# A nanobody against a bacterial UPF0235 protein

Target, UPF0235 protein SAMN05660330_00324: MPYLQSCKNGGVILELHVQPKASRTQISGLYGERLKVAVGSPPVDGKANKEIVSFFAKLLGVSKKNVEVVSGHKSRQKVVAVAGVAETAVRAQVKESMSCAG

Starting nanobody, numbered sequentially: QVQLVESGGGLVQAGGSLRLSCAASGFTISGLHPHWYRQAPGKEREWVAAIIVILGGPHYADSVKGRFTISRDNAKNTVYLQMNSLKPEDTAVYYCNVAEGGGGGYGPEYWGQGTQVTVSS

Here is the predicted structure of the unmutated complex.
């Protein structure tokens, strides 16, 4: 998974391609080497980022304080950090989310 | 007034080093997540390095790992990027970025105007 990097102290970095104006927030596949994520909110300062933070916190079972958009705050190409998760658990949840779309 | 001002860019030969500074005014960088980005002509802006507190500190793009070091001096309210073993591919405008409001990117995002780094072969 080129879009996922594990960190030596636990946690992961996810590289995203974000599509705004979707009907709901969801993992919707791949875009090149990035994980494609649809968001429902219109593009405004912070709103899409808040949706992404809430979505991954719920998906991965961590509090929102453990999820952060660390790159690309106003870009479709975003980098997200998630603390308090094992890489293997993240891989499983992402694969499950994509198989449910299919 | 909130400002980020980058400095330390310039022309350097391949293999050389530069140290970039990013001075913040109007807010305190302590406890926030400073980032460095770069943009080469005709390319999209790309992430280079960040201090990510929830993941235990500095993180780097693969293209700069082992060559670049991000750091900060909270007393001077300043972020640094030490760039060693520079390559022509590192030629870009380098931008400092900080988002207020802590993790999750909820608040306004502030950018500096950038500092040019040019690496000649």
């Amino acid at each position: 998974m080129p879009y996922l990097q594990s960190c030596k102290n636990g946690g992961v970095i996810l590289e995203l391609h974000v599509q705004p104006k979707a009907s709901r927030t969801q993992i919707s596949g791949l875009y090149g080497e990035r994980l494609k994520v649809a968001v429902g909110s219109p593009p405004v300062d912070g709103k899409a980022n808040k949706e992404i933070v809430s979505f991954f916190a719920k998906l991965l079972g961590v509090s929102k304080k453990n999820v952060e958009v660390v790159s690309g705050h106003k870009s479709r190409q975003k980098v997200v950090a998630v603390a308090g998760v094992a890489e293997t658990a993240v891989r499983a949840q992402v694969k499950e989310s994509m198989s449910c779309a299919g | 007034q909130v400002q980020l001002v980058e400095s330390g860019g310039g022309l350097v030969q391949a293999g050389g080093s530069l140290r970039l500074s990013c001075a913040a005014s109007g807010f305190t960088i302590s406890g926030l997540h400073p980032h460095w980005y770069r943009q080469a002509p005709g390319k999209e802006r790309e992430w280079v390095a960040a201090i990510i507190v929830i993941l235990g500190g500095p993180h780097y793009a693969d293209s700069v790992k082992g060559r670049f070091t991000i750091s900060r001096d909270n007393a001077k309210n300043t972020v640094y990027l030490q760039m060693n073993s520079l390559k022509p591919e590192d030629t870009a405008v380098y931008y400092c970025n900080v988002a207020e409001g802590g993790g999750g990117g909820y608040g306004p995002e502030y950018w500096g105007q950038g500092t040019q780094v040019t690496v000649s072969s």

Every structure and binding outcome here is computed, and nothing was measured.

## Round 1: L55→F + G104→S + E109→S

Q: Binder L55 packs against target C7, I13, A81 and A83, G104 grazes the target, and E109 hydrogen-bonds to target H73. What do these substitutions do?

A: They are predicted to be harmful. No reliable pose emerges, leaving the cause unclear. The starting design remains the reference.

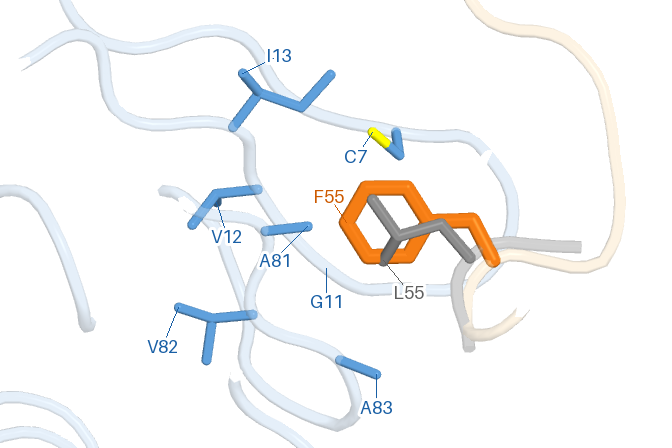
L55→F near target C7, I13, A81 and A83, with the old side chain gray, the new orange and target residues blue. Dashes in these pictures mark polar contacts in a single prediction; the description keeps to bonds found in a majority of the models.

## Round 2: H35→W + I54→L + G107→L

Q: H35 binds target V70, I54 rests on target N66, A81 and A83, and G107 has no steady partner. How do tryptophan and two leucines fare?

A: The trio is predicted to be helpful and becomes the reference. W35 keeps a hydrogen bond to target V70's backbone and also covers target S71 and V79. L54 adds target E68, and L107 reaches target H73. Broader packing probably contributes, though no substitution is isolated.

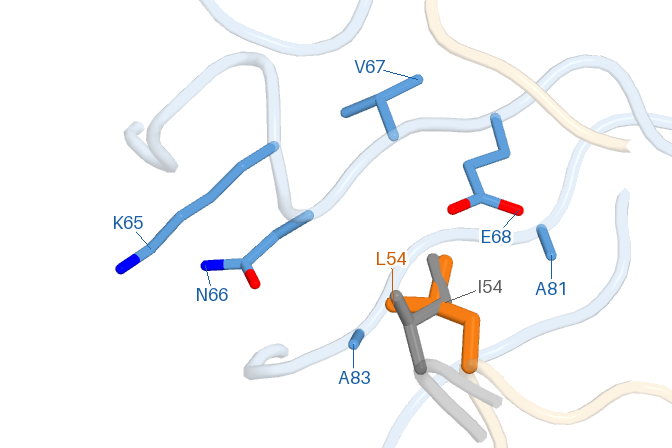
I54→L near target N66, E68, A81 and A83.

## Round 3: P34→L + W35→H + G101→P

Q: P34 has no steady target contact, W35 covers target V70, S71 and V79, and G101 brushes target E68 and V69. What if all three change?

A: The set is predicted to be harmless, with no clear gain, so the reference stays. H35 loses target V79, while L34 and P101 contribute little contact. Opposing effects may cancel.

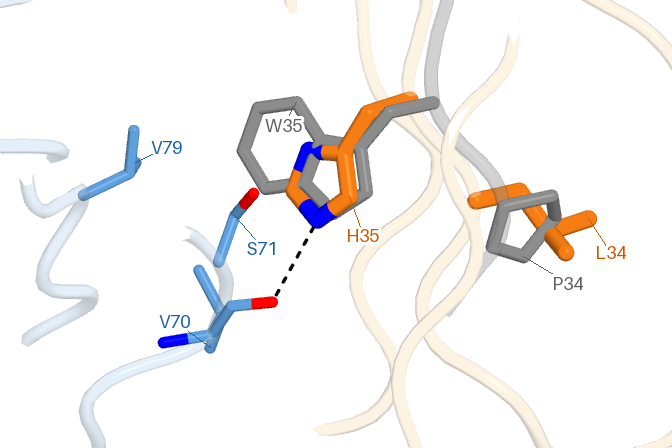
W35→H and P34→L, with target V70, S71 and V79.

## Round 4: P34→L

Q: P34, in CDR1, makes no lasting contact with the target. Does leucine alone matter?

A: It is predicted to be very helpful and is carried forward. L34 has no steady partner either, although binder N97 gains a hydrogen bond to target S71. Contacts hardly explain the gain; perhaps removing proline lets the backbone beside W35 settle.

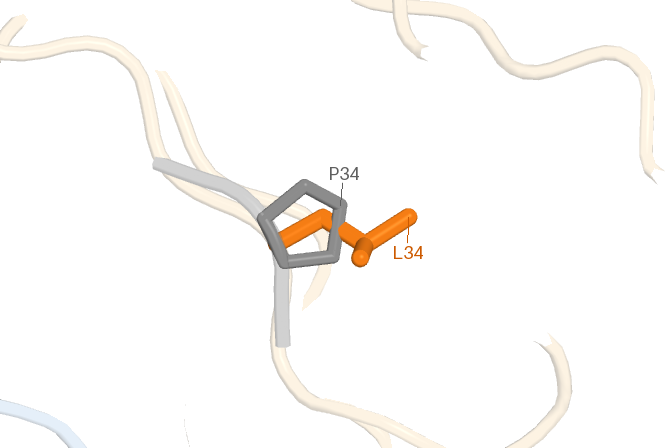
P34→L, with no target residue close enough to draw.

## Round 5: L55→Q + G101→F + L107→N

Q: L55 sits on the target's nonpolar patch, while G101 and L107 skim target E68 and H73. What follows from two amides and a ring?

A: The result is predicted to be very harmful. The model finds no dependable pose. Glutamine may suit the patch poorly, but any of the three could be responsible.

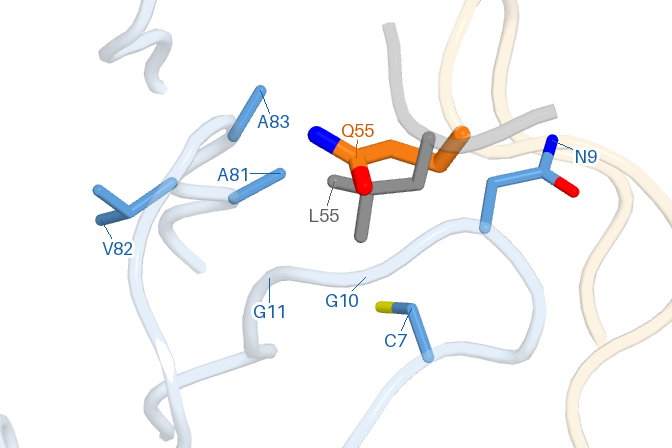
L55→Q near target C7, A81 and A83.

## Round 6: G103→N

Q: G103, in CDR3, lightly touches target K50 and V53. What does a side chain do here?

A: Asparagine is predicted to be harmless, leaving the reference unchanged. It also approaches target K64 and V67, apparently too loosely to matter.

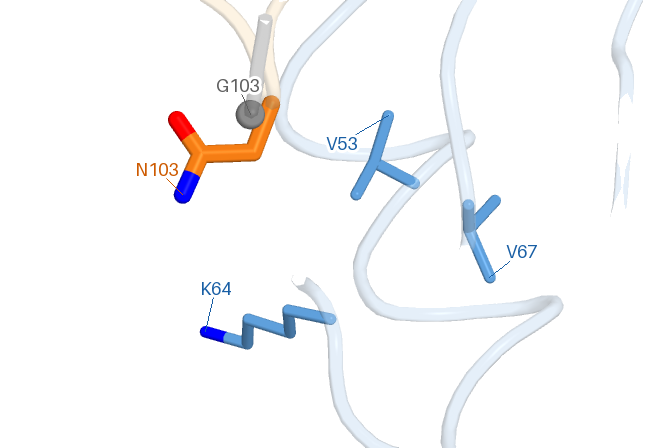
G103→N near target V53, K64 and V67.

## Round 7: A99→E

Q: A99 just reaches target V70 and H73. What about glutamate?

A: This substitution is predicted to be very harmful. E99 hydrogen-bonds to target S71 and H73, but binder N97, Y60 and G105 lose their bonds to the target. The longer, charged side chain probably displaces its neighbours.

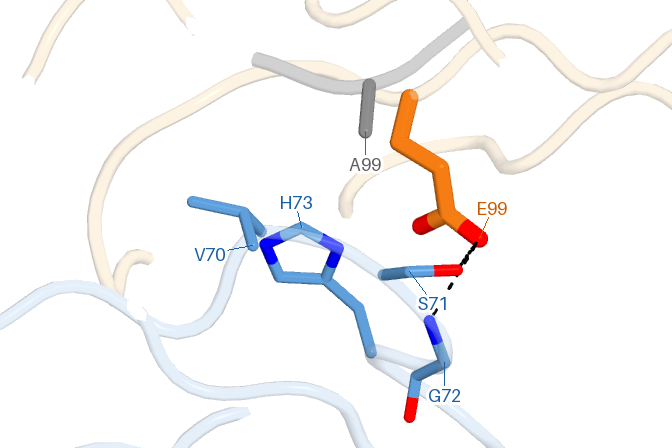
A99→E near target S71 and H73.

## Round 8: H59→W + G101→H + Y106→W

Q: H59 lies on target C7 and I13, G101 grazes target E68, and Y106 rests on target G46. How do larger side chains fare?

A: Together they are predicted to be harmful. W59 spreads onto target Q5, S6 and V12, and H101 bonds to target E68. However, binder I52 and L55 lose target I13, which suggests crowding.

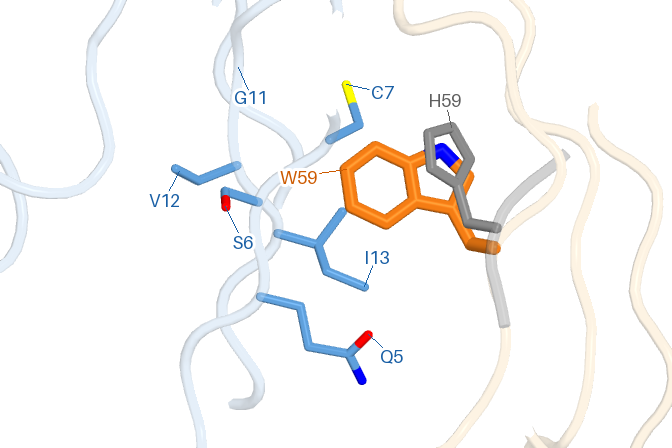
H59→W near target Q5, S6, C7, V12 and I13.

## Round 9: L54→W + L55→V + L107→G

Q: The CDR2 leucines, L54 and L55, share target A81 and A83, while L107 brushes target H73. What does resizing them do?

A: It is predicted to be very harmful. W54 hydrogen-bonds to target E68 and G107's backbone to target H73, but V55 keeps only target C7. The new pair probably fits the patch less well.

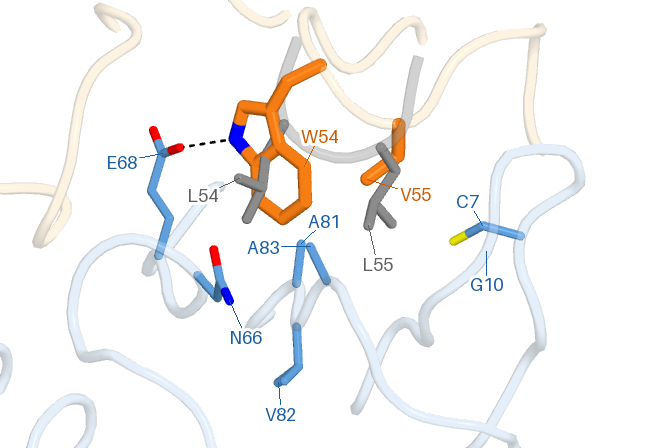
L54→W and L55→V near target C7, E68, A81 and A83.

## Round 10: L55→V + G104→P + Y106→S

Q: L55 spans target C7, I13, A81 and A83, G104 skims target N49, K50 and V53, and Y106 touches target G46. How does this set compare?

A: It is predicted to be strongly harmful. P104 packs against target K50, but V55 misses target I13 and S106 has no steady partner. Lost packing and a stiffened loop may both contribute.

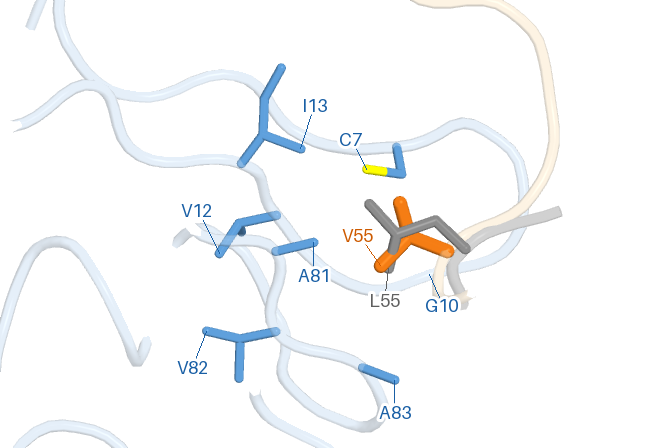
L55→V near target C7, I13, A81 and A83.

## Round 11: W35→H + G101→P + G104→A

Q: W35 covers target V70, S71 and V79, and both glycines touch the target only lightly. What happens when they change together?

A: The combination is predicted to be very harmful. A104 engages target N49 and K50, but H35 loses target V79 and binder W47 loses its bond to target E15. As in round 3, the smaller ring may be costly.

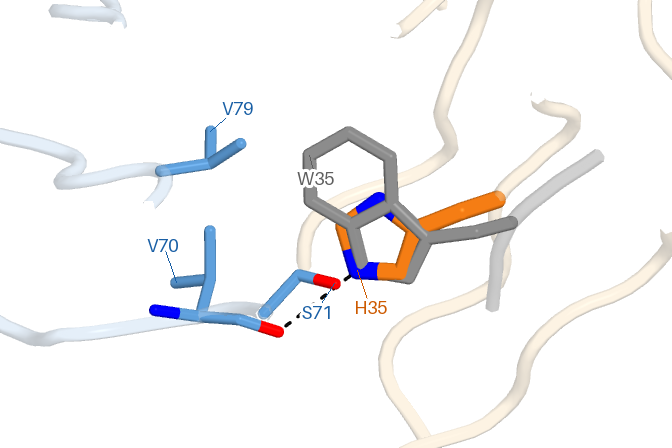
W35→H near target V70, S71 and V79.

## Round 12: L55→H

Q: L55 contacts target C7, I13, A81 and A83. What does histidine alone do?

A: It is predicted to be harmful. H55 bonds to target E68 and keeps only A81 of its old partners, while binder L54 loses target N66, A81 and A83. A hydrogen bond seems a poor trade for this packing.

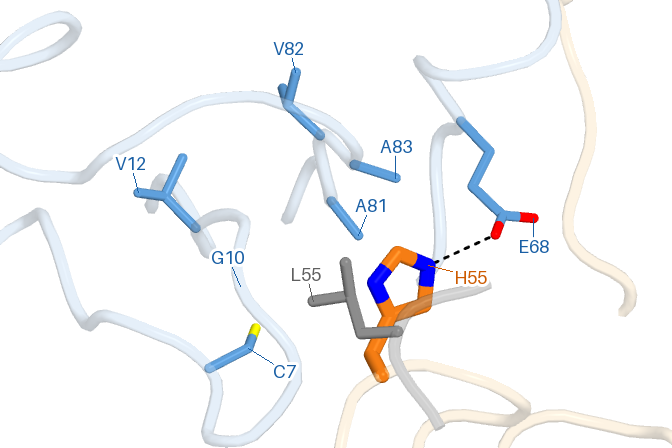
L55→H near target C7, E68, A81 and A83.

## Round 13: G101→P + G105→L + E109→K

Q: G101 skims target E68, G105 pairs backbones with target G46, and E109 hydrogen-bonds to target S71, G72 and H73. What do these replacements bring?

A: They are predicted to be very harmful. Neither L105 nor K109 holds a steady contact. Lysine cannot accept hydrogen bonds as glutamate does, which probably contributes.

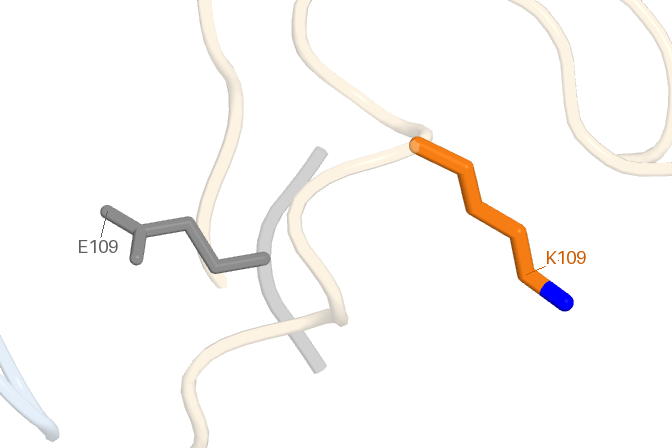
E109→K, with the old binder laid onto the new pose and no target residue close enough to draw.

## Round 14: A99→P

Q: A99 sits lightly against target V70 and H73. How does proline fare?

A: Proline is predicted to be harmful. It packs on target V70, and binder E100 gains a salt bridge to target K74. Yet binder N97 and G105 lose their bonds, as with glutamate, suggesting that alanine better preserves the loop's placement.

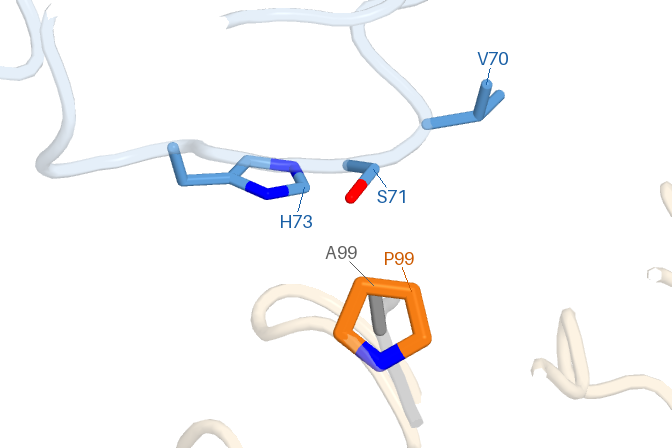
A99→P near target V70, S71 and H73.

## Round 15: L54→Y + L55→M + E109→G

Q: L54 and L55 cover target A81 and A83, and E109 holds target S71 through H73. What if both sites change?

A: The change is predicted to be very harmful. No trustworthy pose appears, possibly because two anchors are disturbed at once.

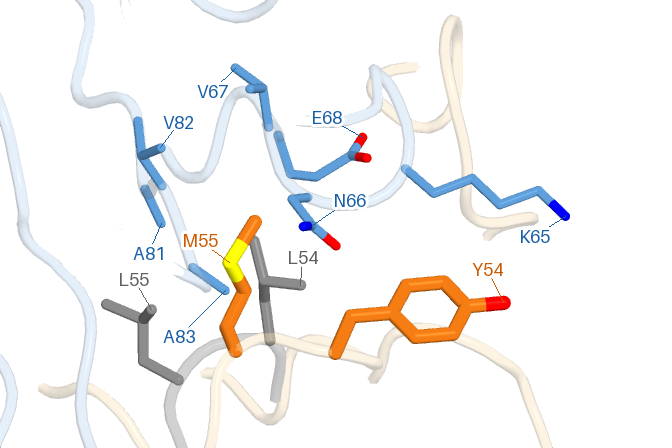
L54→Y and L55→M near target N66, E68, A81 and A83.

## Round 16: G101→P + G103→N + P108→N

Q: G101 grazes target E68, G103 target K50 and V53, and P108 target H73. What does this CDR3 combination do?

A: It is predicted to be helpful and becomes the reference. N103 packs on target K64 and hydrogen-bonds to its backbone, while binder G102 bonds to target E68. Since N103 alone changed little, the other substitutions may help position it.

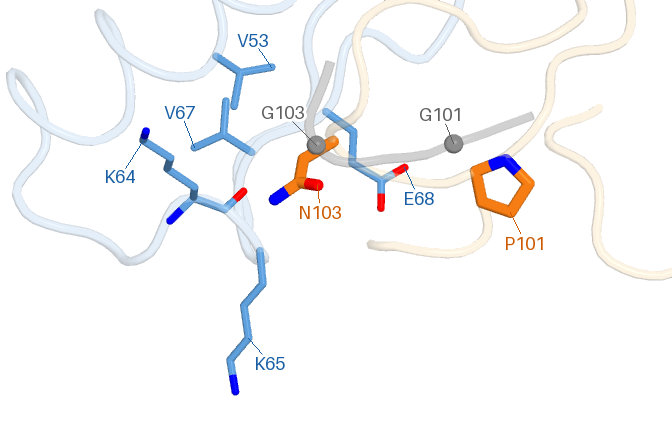
G103→N and G101→P near target K64 and E68.

## Round 17: G102→H + N103→D + G105→W

Q: G102, N103 and G105 hydrogen-bond to target E68, K64 and N49, respectively. How do their replacements fare?

A: They are predicted to be very harmful. W105 packs on target G46, N49 and K50, but H102 and D103 lose steady contact. Aspartate cannot donate asparagine's hydrogen bond, and replacing glycines may reshape the loop.

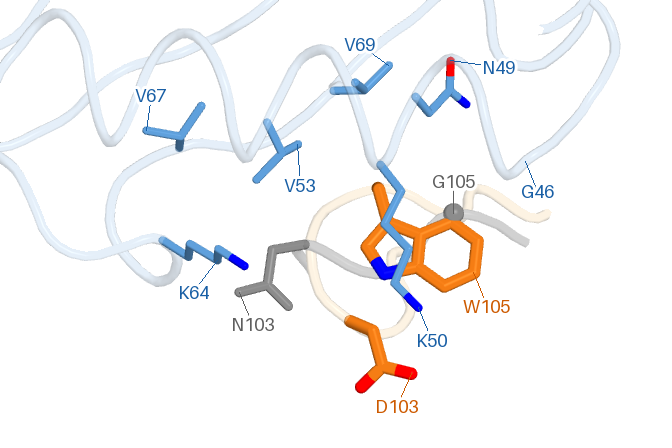
G105→W and N103→D near target G46, N49, K50 and K64.

## Round 18: I52→V + L55→S + Y106→L

Q: I52 touches target I13 and V70, L55 target I13, A81 and A83, and Y106 target D45 and G46. What do smaller side chains do?

A: Shrinking them is predicted to be very harmful. The pose becomes uncertain, plausibly through lost packing, and the reference stands.

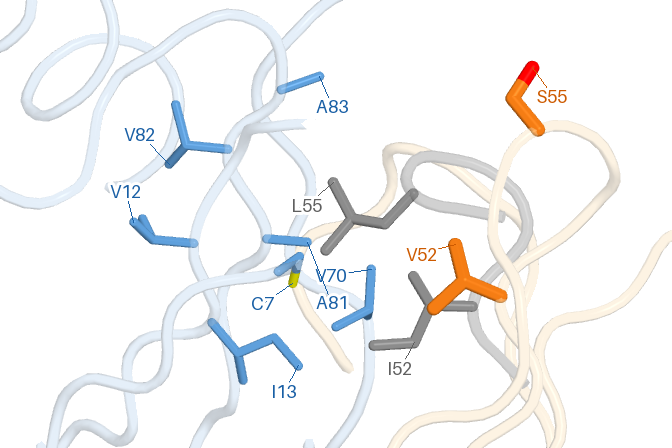
L55→S and I52→V near target I13, V70, A81 and A83, with the variant laid onto the earlier design's pose.

## What this target wants

The best design carries P34→L + H35→W + I54→L + G101→P + G103→N + G107→L + P108→N and is predicted to bind far better than the start.

Final sequence: QVQLVESGGGLVQAGGSLRLSCAASGFTISGLHLWWYRQAPGKEREWVAAIIVLLGGPHYADSVKGRFTISRDNAKNTVYLQMNSLKPEDTAVYYCNVAEPGNGGYLNEYWGQGTQVTVSS

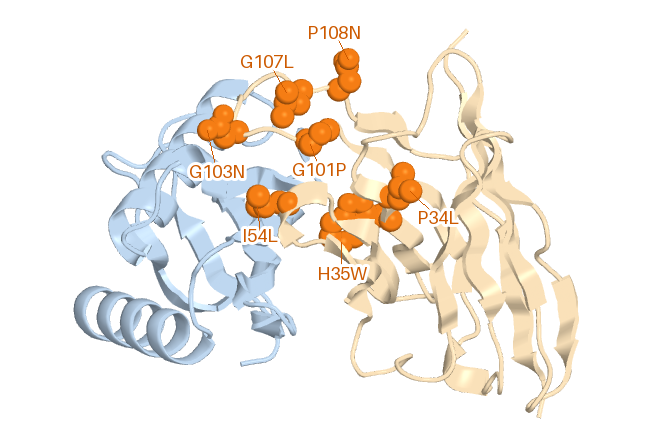
The final complex, with the target pale blue, the binder pale orange and substituted side chains as orange spheres.

The predictions favor nonpolar packing on the target's strands: binder W35 over target V70 and V79, and binder I52, L54 and L55 across target I13, V70, A81 and A83, with binder H59 alongside. Leucine at binder position 34 helps, apparently indirectly.

Around that core, they favor hydrogen bonds from binder H33 to target E68, binder Y37 and N97 to target S71, binder N103 to target K64, and binder E109 to target G72 and H73. Binder G102 and G105 bond through their backbones.

They disfavor glutamate or proline at binder position 99, and every variant that replaced binder L55 or E109 fared worse, though mostly alongside other substitutions. Avoid gaining a new contact at the cost of established packing and hydrogen bonds.